# Changes to a minibinder against an Arcobacteraceae gamma-glutamylcyclotransferase family protein

The target was a gamma-glutamylcyclotransferase family protein from Arcobacteraceae.

Target sequence: MNDTNMLVFVYGTLMSGFRNNYLLDNSKFIGAAETVDKFGLYKVKHGDFPFAIDSEKLTHLLGEVYKVDEYTMQMLDTLENYPELYIKKEIEVIVNNKRLKAIIYLKNENNYKDVIDYEQQIEFWD

Starting binder sequence: MTREERIEEFLEEVEELEKETKNPDVKEMLENLKIILDEESSPREEFEAMKRVDEIIRGSDDEEVQEVGEFAYLVFADFSGQ

Co-folded model of the target and the binder:
């Protein structure tokens, strides 16, 4: 089976060592990764997570790639409140010096923009 | 506004909606929102609460469920996410 359609790039609380990483416990960690394209990356006003903004080209995102099955993708969709809060897009990332395609969750820019703290632009989630 | 003040704002709205509603689905949604707004909840408890609320919203054509669902999504946008 071709597994490339089920690669997910994560850049926030789903990364290793962060609070939602447990949702990826049954997924294969492919490696630390960086996006080929640039995005905006911001903190939110009251929450403990970031939003990546597709319409802004400020920073390459640093994160991780996982290979997930359909069940795990459904859990990620729930966590991300897809499609209302985040949307999905296929992007290119660099993992172990290889260029791969992966799904990223990006801010749905048509909804709930008031939660973004535009004064707290960041380059990576820590 | 602080995070704690925002939580209290949401909890006040939850309590008002609880007093007004007779819809059992809405009551269940509001109980789960309280879990999400409780800072003592674990990440797993928060996730399961979000999942249940989302299931109710997506599985219902009820107008009140959908209206409360918009409020729930606002709570998610402020406190849940990657």
């Amino acid at each position: 089976m071709n597994d490339t359609n089920m690669l997910v790039f994560v850049y926030g609380t789903l990364m290793s060592g962060f609070r939602n990483n447990y949702l990826l416990d049954n997924s294969k960690f492919i490696g630390a990764a960086e996006t080929v394209d640039k995005f905006g990356l911001y903190k939110v006003k009251h929450g403990d997570f970031p939003f990546a903004i597709d319409s802004e080209k400020l920073t390459h995102l640093l994160g991780e790639v996982y290979k997930v099955d359909e069940y795990t993708m459904q859990m990620l969709d729930t966590l991300e409140n897809y499609p209302e809060l985040y949307i999905k897009k296929e992007i290119e990332v660099i993992v172990n010096n290889k260029r791969l395609k992966a799904i990223i969750y990006l801010k749905n820019e048509n909804n709930y923009k008031d939660v973004i703290d535009y004064e707290q632009q960041i380059e990576f989630w820590d | 506004m602080t995070r704690e003040e925002r939580i209290e704002e949401f909890l006040e709205e939850v309590e008002e909606l609880e007093k007004e509603t007779k819809n059992p689905d809405v009551k269940e949604m509001l109980e789960n929102l309280k879990i999400i707004l409780d800072e003592e909840s674990s990440p797993r408890e928060e996730f399961e609460a979000m999942k249940r609320v989302d299931e109710i919203i997506r599985g219902s054509d009820d107008e009140e469920v959908q209206e409360v669902g918009e409020f729930a999504y606002l709570v998610f946008a402020d406190f849940s996410g990657q």

All structures, gains and losses described here were computed estimates, not measurements.

## Step 1: R44E and S80V

The binder was changed from R to E at position 44 and S to V at position 80. R44 had rested against target Y22, while S80 had grazed target F49 and L85. The result was a predicted gain, and this variant became the incumbent, the design on which further changes were made. E44 still met target Y22, and V80 added a light contact with target L79. Valine may have suited these nonpolar neighbours better, although neither change was tested alone.

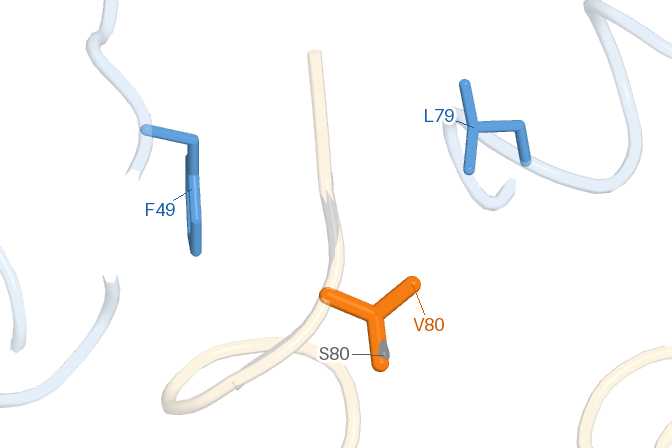
Binder S80V near target F49 and L79, with the old side chain gray, the new one orange and target residues blue. These views use one predicted model apiece and draw its polar contacts as dashes; only those that persist from model to model count as bonds in the text.

## Step 2: D78E and Q82M

This step combined D to E at position 78 with Q to M at position 82. D78 had shared a backbone hydrogen bond with target G47. The terminal Q82 had nestled against target V10, Y11, G12 and L14, hydrogen-bonding to Y11, G12, T13, E80 and Y86. A large predicted loss left the incumbent in place. E78 kept its bond, but M82 lost those to target Y11, G12 and Y86, suggesting that nonpolar packing compensated poorly.

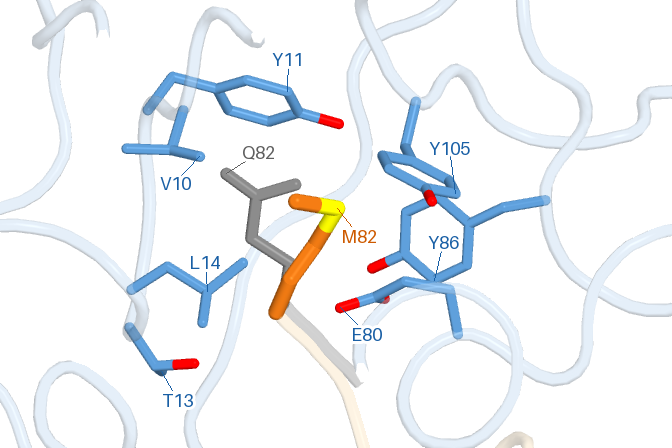
Binder Q82M among target V10, Y11, T13, L14, E80, Y86 and Y105.

## Step 3: R6M and F79Q

Two binder residues lying against target H46 were changed: R to M at position 6 and F to Q at position 79. The variant was discarded after a large predicted loss. No reliable binding arrangement emerged, so contacts could not explain the result.

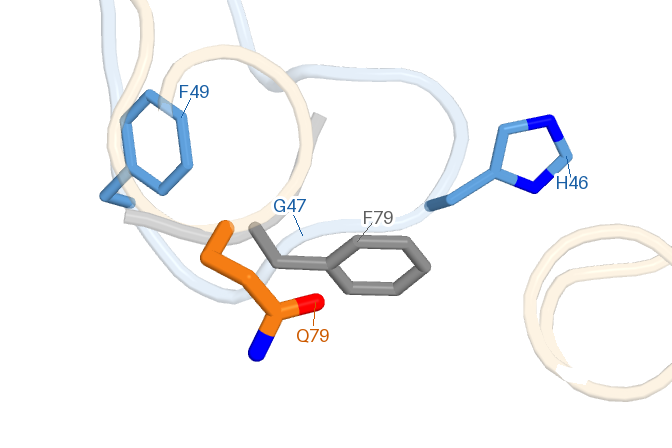
Binder F79Q, overlaid on the earlier design's pose, with target H46, G47 and F49.

## Step 4: A77V and F79S

The changes were A to V at position 77 and F to S at position 79, where the binder had touched target Y112 and H46, respectively. The predicted loss was large, and the binder could not be placed with confidence. Both valine and serine favor helices less than alanine does, so the end of binder helix 4 may have suffered.

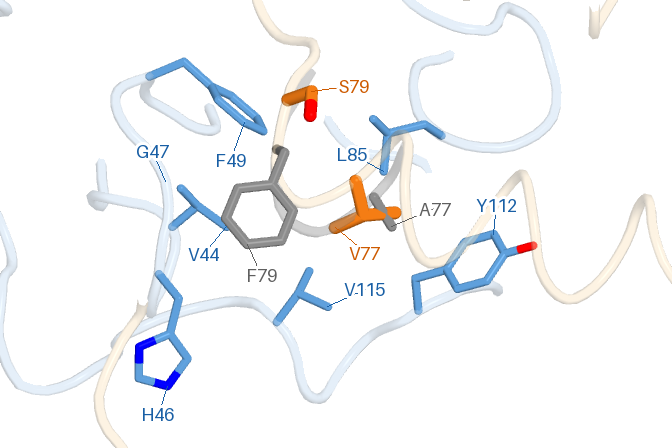
Binder A77V and F79S with target residues including H46, F49, L85 and Y112.

## Step 5: E46Q, K51E and F79W

This variant carried E to Q at position 46, K to E at position 51 and F to W at position 79. E46 had brushed target R19, while K51 and F79 had leaned on target T78 and H46. Together the changes brought a large predicted loss. The modelled complex was too uncertain to distinguish the effects of altered charge from those of tryptophan's bulk.

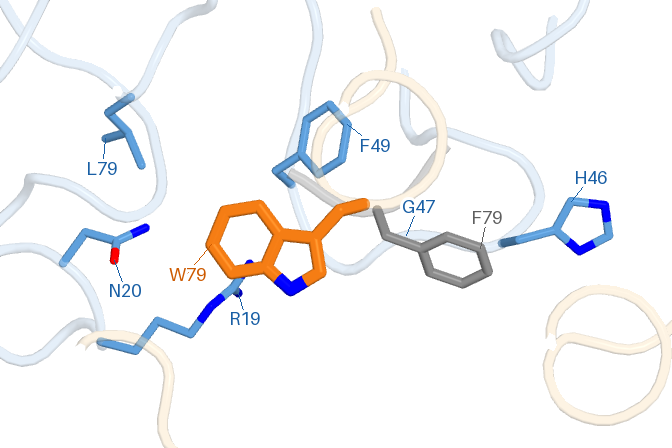
Binder F79W, superimposed on the earlier design's pose, with target R19, N20, H46, G47, F49 and L79.

## Step 6: E44I, M50R and V80I

Here E to I at position 44 accompanied M to R at position 50 and V to I at position 80. E44 had contacted target Y22, M50 had covered target T78, L79 and N81, and V80 had skimmed target F49, L79 and L85. A large predicted loss followed. The isoleucines made broadly similar contacts, while R50 bonded to the backbone of target T78 and left N81. Placing a charge against the nonpolar target L79 may have been costly.

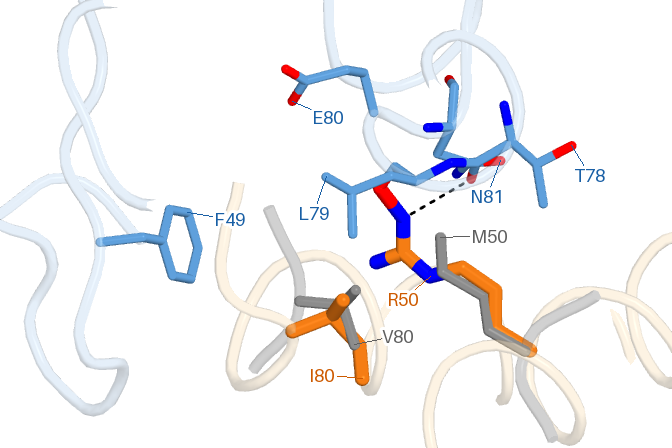
Binder M50R and V80I beside target F49, T78, L79, E80 and N81.

## Step 7: Y73R, V80Q and Q82L

The binder received Y to R at position 73, V to Q at position 80 and Q to L at position 82. Y73 had lain against target N81 and E84, V80 had made only glancing contacts, and Q82 had bonded to the target's Y11–T13 loop. This combination gave a predicted loss and was dropped. R73 gained a hydrogen bond to target N81, but L82 made none to the loop, which possibly outweighed that addition.

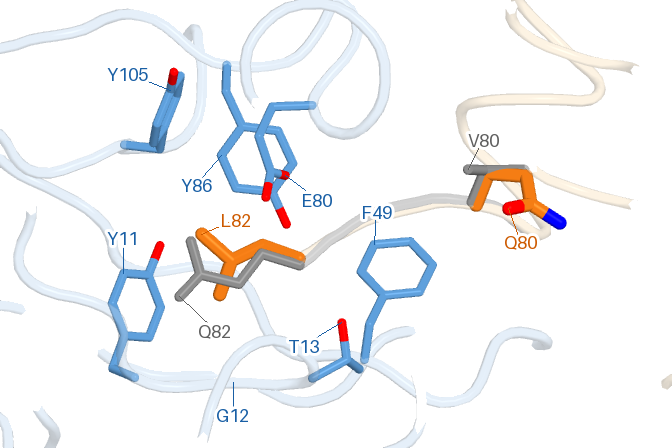
Binder Q82L and V80Q with target Y11, G12, T13, F49, E80, Y86 and Y105.

## Step 8: M1Q, P43L and K51Q

The changes were M to Q at position 1, P to L at position 43 and K to Q at position 51. M1 had touched target H46, P43 target R19 and Y22, and K51 target T78. The outcome was a large predicted loss, without a dependable model of the complex. Proline may have helped shape the start of binder helix 3, but its role was not isolated.

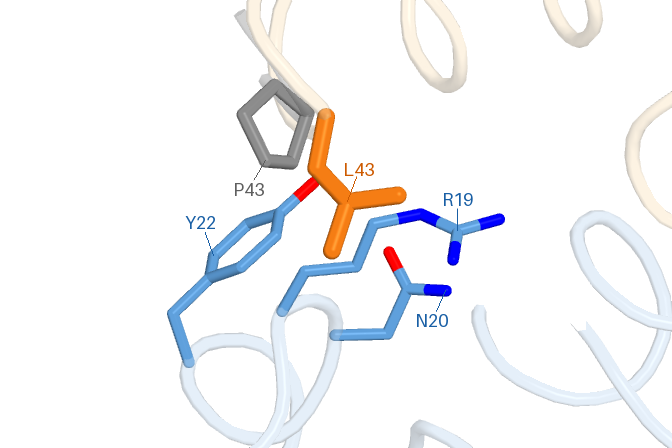
Binder P43L, placed on the earlier design's pose, near target R19, N20 and Y22.

## Step 9: F79V and Q82T

F to V at position 79 was paired with Q to T at position 82, replacing residues that had met target H46 and the Y11–T13 loop. The pair produced a large predicted loss. The binder's placement was unresolved, and one possible reason was that the shorter, branched side chains could not reach their partners.

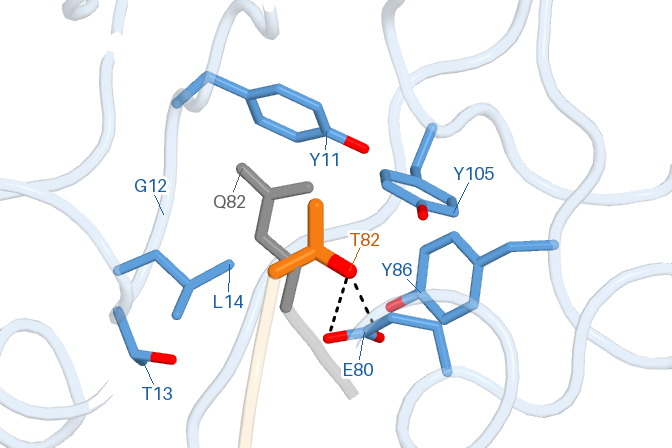
Binder Q82T with target Y11, G12, T13, L14, E80, Y86 and Y105.

## Step 10: V53L and Q82T

Q to T at position 82 was next combined with V to L at position 53. Unlike the extensively bonded Q82, V53 had made no consistent target contact. The incumbent was retained after a predicted loss. L53 also stayed off the target. T82 kept bonds to target T13, E80 and Y86 but missed the Y11 and G12 backbone, suggesting that polarity without reach was insufficient.

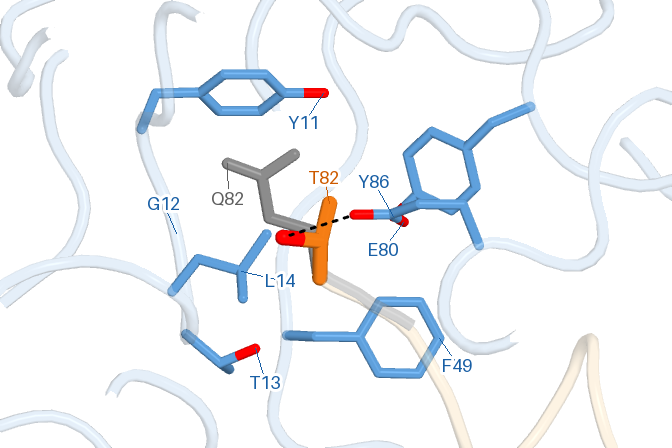
Binder Q82T among target Y11, G12, T13, L14, F49, E80 and Y86.

## Step 11: D78S and Q82L

This step introduced D to S at position 78 and Q to L at position 82. The old residues had bonded to target G47 and the Y11–T13 loop, respectively. There was a large predicted loss, and no trustworthy contacts could be assigned. Leucine's inability to form side-chain hydrogen bonds may have contributed.

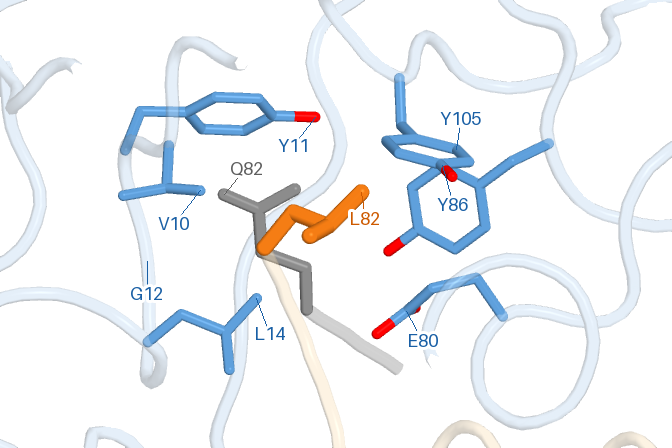
Binder Q82L with target V10, Y11, G12, L14, E80, Y86 and Y105.

## Step 12: R58A and V80R

R to A at position 58 came with V to R at position 80. R58 had formed a salt bridge with target E84 and bonded to the backbone of target Y82, whereas V80 had grazed nonpolar residues. The variant showed a large predicted loss. A58 made no lasting contact, while R80 bonded to the backbone of target L79 and touched N81. That new bond probably could not replace the polar anchor at position 58.

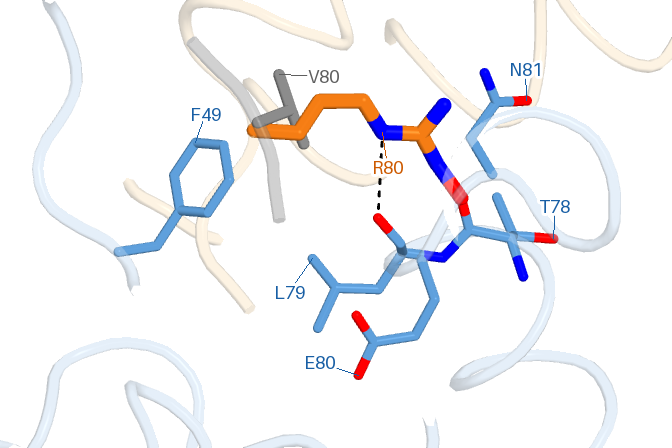
Binder V80R near target F49, T78, L79, E80 and N81.

## Step 13: D78A and Q82M

The binder was changed from D to A at position 78 and Q to M at position 82, the sites bonded to target G47 and the Y11–T13 loop. The predicted loss was again large. A78 only skimmed the target around G47, and M82 kept hydrogen bonds only to target T13. Since step 2 had fared poorly with the G47 bond intact, methionine was a plausible shared cause.

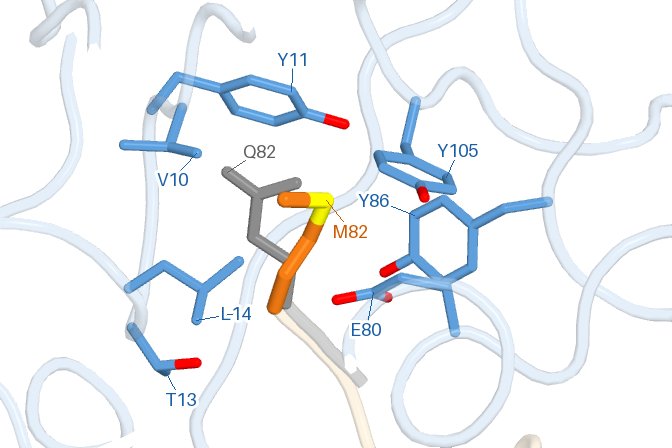
Binder Q82M beside target V10, Y11, T13, L14, E80, Y86 and Y105.

## Step 14: M50L and A77W

M to L at position 50 was combined with A to W at position 77. M50 had spanned target T78, L79 and N81, and A77 had abutted target Y112. These changes led to a large predicted loss. L50 touched only target T78, and W77 met target L85. Binder F79 and Q82 lost contact with target H46 and G12, respectively, suggesting that the bulky indole displaced the binder's C-terminal end.

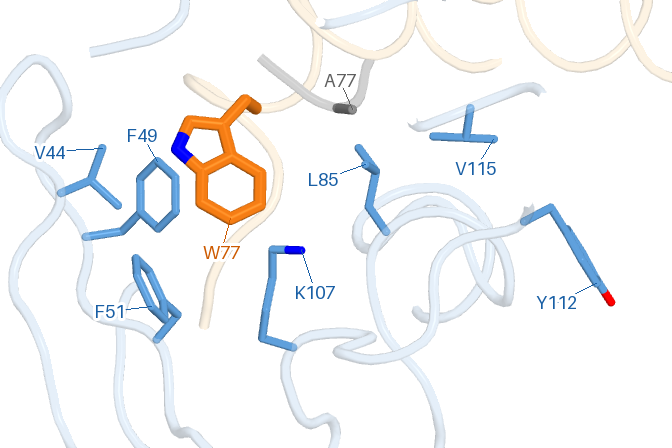
Binder A77W among target V44, F49, F51, L85, K107, Y112 and V115.

## Step 15: R58A, A77S and Q82R

This step joined R to A at position 58, A to S at position 77 and Q to R at position 82. R58 had engaged target Y82 and E84, A77 target Y112, and Q82 the target's Y11–T13 loop. A large predicted loss resulted, with no convincing placement of the binder. Altering two polar anchors at once was a possible cause.

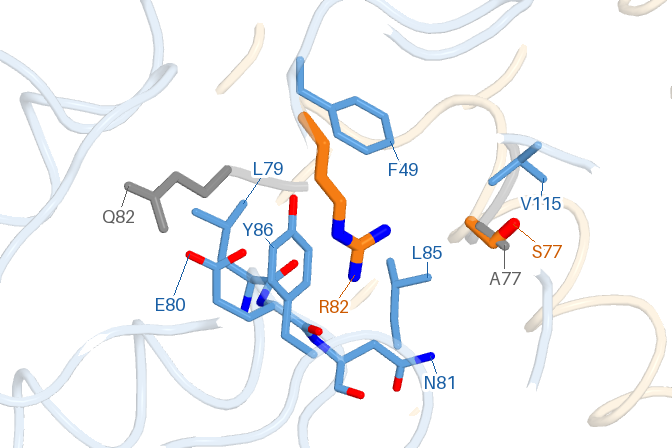
Binder Q82R and A77S, overlaid on the earlier design's pose, with target residues including F49, E80, L85 and Y86.

## Step 16: F47I and M50L

Binder helix 3 received F to I at position 47 and M to L at position 50. F47 had sat against target L23, M75, T78 and L79, with M50 sharing the last two. The variant registered a large predicted loss. Its binding geometry was uncertain, but isoleucine may have been too small to cover this mostly hydrophobic patch.

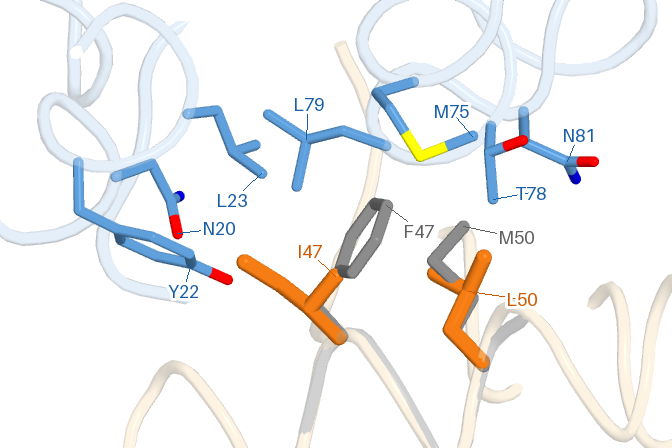
Binder F47I and M50L, laid over the earlier design's pose, with target residues including L23, M75, T78 and L79.

## Step 17: F79V and Q82L

F to V at position 79 and Q to L at position 82 replaced binder partners of target H46 and the Y11–T13 loop. After a large predicted loss, the step 1 design remained the incumbent. No reliable contacts were available to explain the result, though each change had appeared in earlier losses.

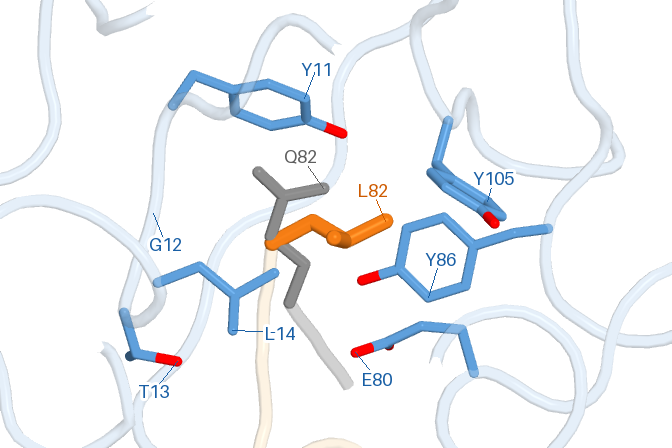
Binder Q82L near target Y11, G12, T13, L14, E80, Y86 and Y105.

## Step 18: D54Q and Q82H

The changes were D to Q at position 54 and Q to H at position 82. D54 had scarcely reached target N81, while Q82 had bonded to the target's Y11–T13 loop, E80 and Y86. A predicted gain made this variant the incumbent. Q54 hydrogen-bonded to target N81 and the T78 backbone. H82 bonded to target Y11, T13 and E80 while lying against Y11, Y86 and Y105. Glutamine's longer reach and histidine's polar aromatic ring may both have helped, but their effects were not separated.

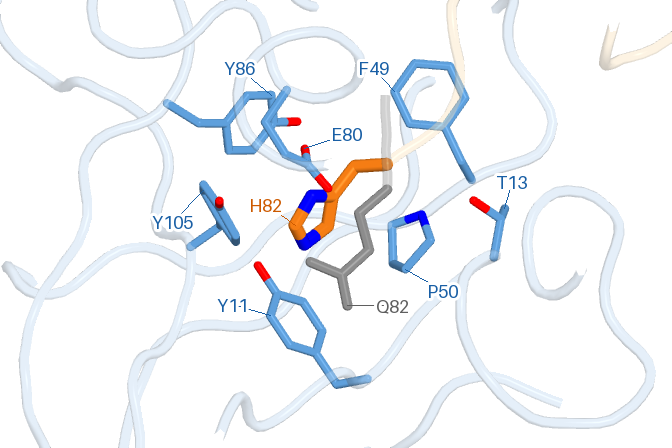
Binder Q82H among target Y11, T13, F49, P50, E80, Y86 and Y105.

## Step 19: S41T, M50L and F79M

This variant added S to T at position 41, M to L at position 50 and F to M at position 79. S41 had brushed target R19, M50 had contacted target T78 and L79, and F79 had rested on target H46. The changes yielded a predicted gain and were kept. The T41 backbone bonded to target R19, L50 lay against target L79, and M79 grazed target H46 and F49. Binder M1 gained a backbone bond to target H46, while binder D78 lost its bond to target G47. The new bonds may have helped, though no single change could be credited. Leucine's presence here suggested that the losses in steps 14 and 16 owed more to its accompanying changes.

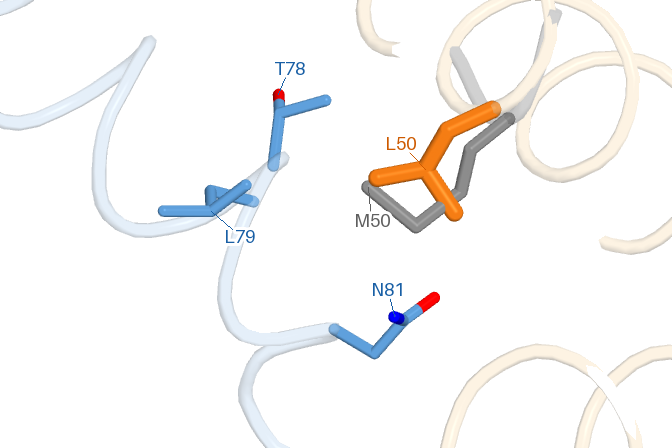
Binder M50L beside target T78, L79 and N81.

## Combined changes: S41T, R44E, M50L, D54Q, F79M, S80V and Q82H

The step 19 design was the best overall, carrying the changes from steps 1, 18 and 19. It showed a large predicted gain over the start, with a confidently modelled interface.

Final binder sequence: MTREERIEEFLEEVEELEKETKNPDVKEMLENLKIILDEETSPEEEFEALKRVQEIIRGSDDEEVQEVGEFAYLVFADMVGH

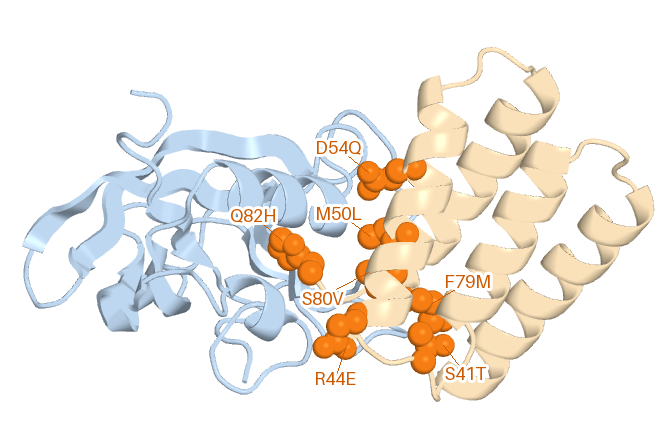
The final complex, with the target pale blue, the binder pale orange and side chains differing from the start as orange spheres.

Along binder helix 3, the predictions favored hydrophobic cover for the patch around target L79, from F47 and either leucine or methionine at position 50. Polar side chains with reach lay beyond it: Q54 for target T78 and N81, and R58 for target Y82 and E84. Binder P43 and E44 met target Y22, and binder Y73 covered target N81, E84, L85 and Y112.

Near the binder's C-terminus, the favored designs had a small alanine at position 77, methionine or phenylalanine at 79 and valine at 80. Position 82 appeared to need a side chain able to reach and hydrogen-bond with target Y11 and E80, as histidine and glutamine did.

Because changes were always made together, the disfavored choices were inferences. They included leucine, methionine, threonine or arginine at binder position 82, larger residues at 77, and glutamine, serine, valine or tryptophan at 79, along with a charge at 50 and smaller replacements for F47 or R58.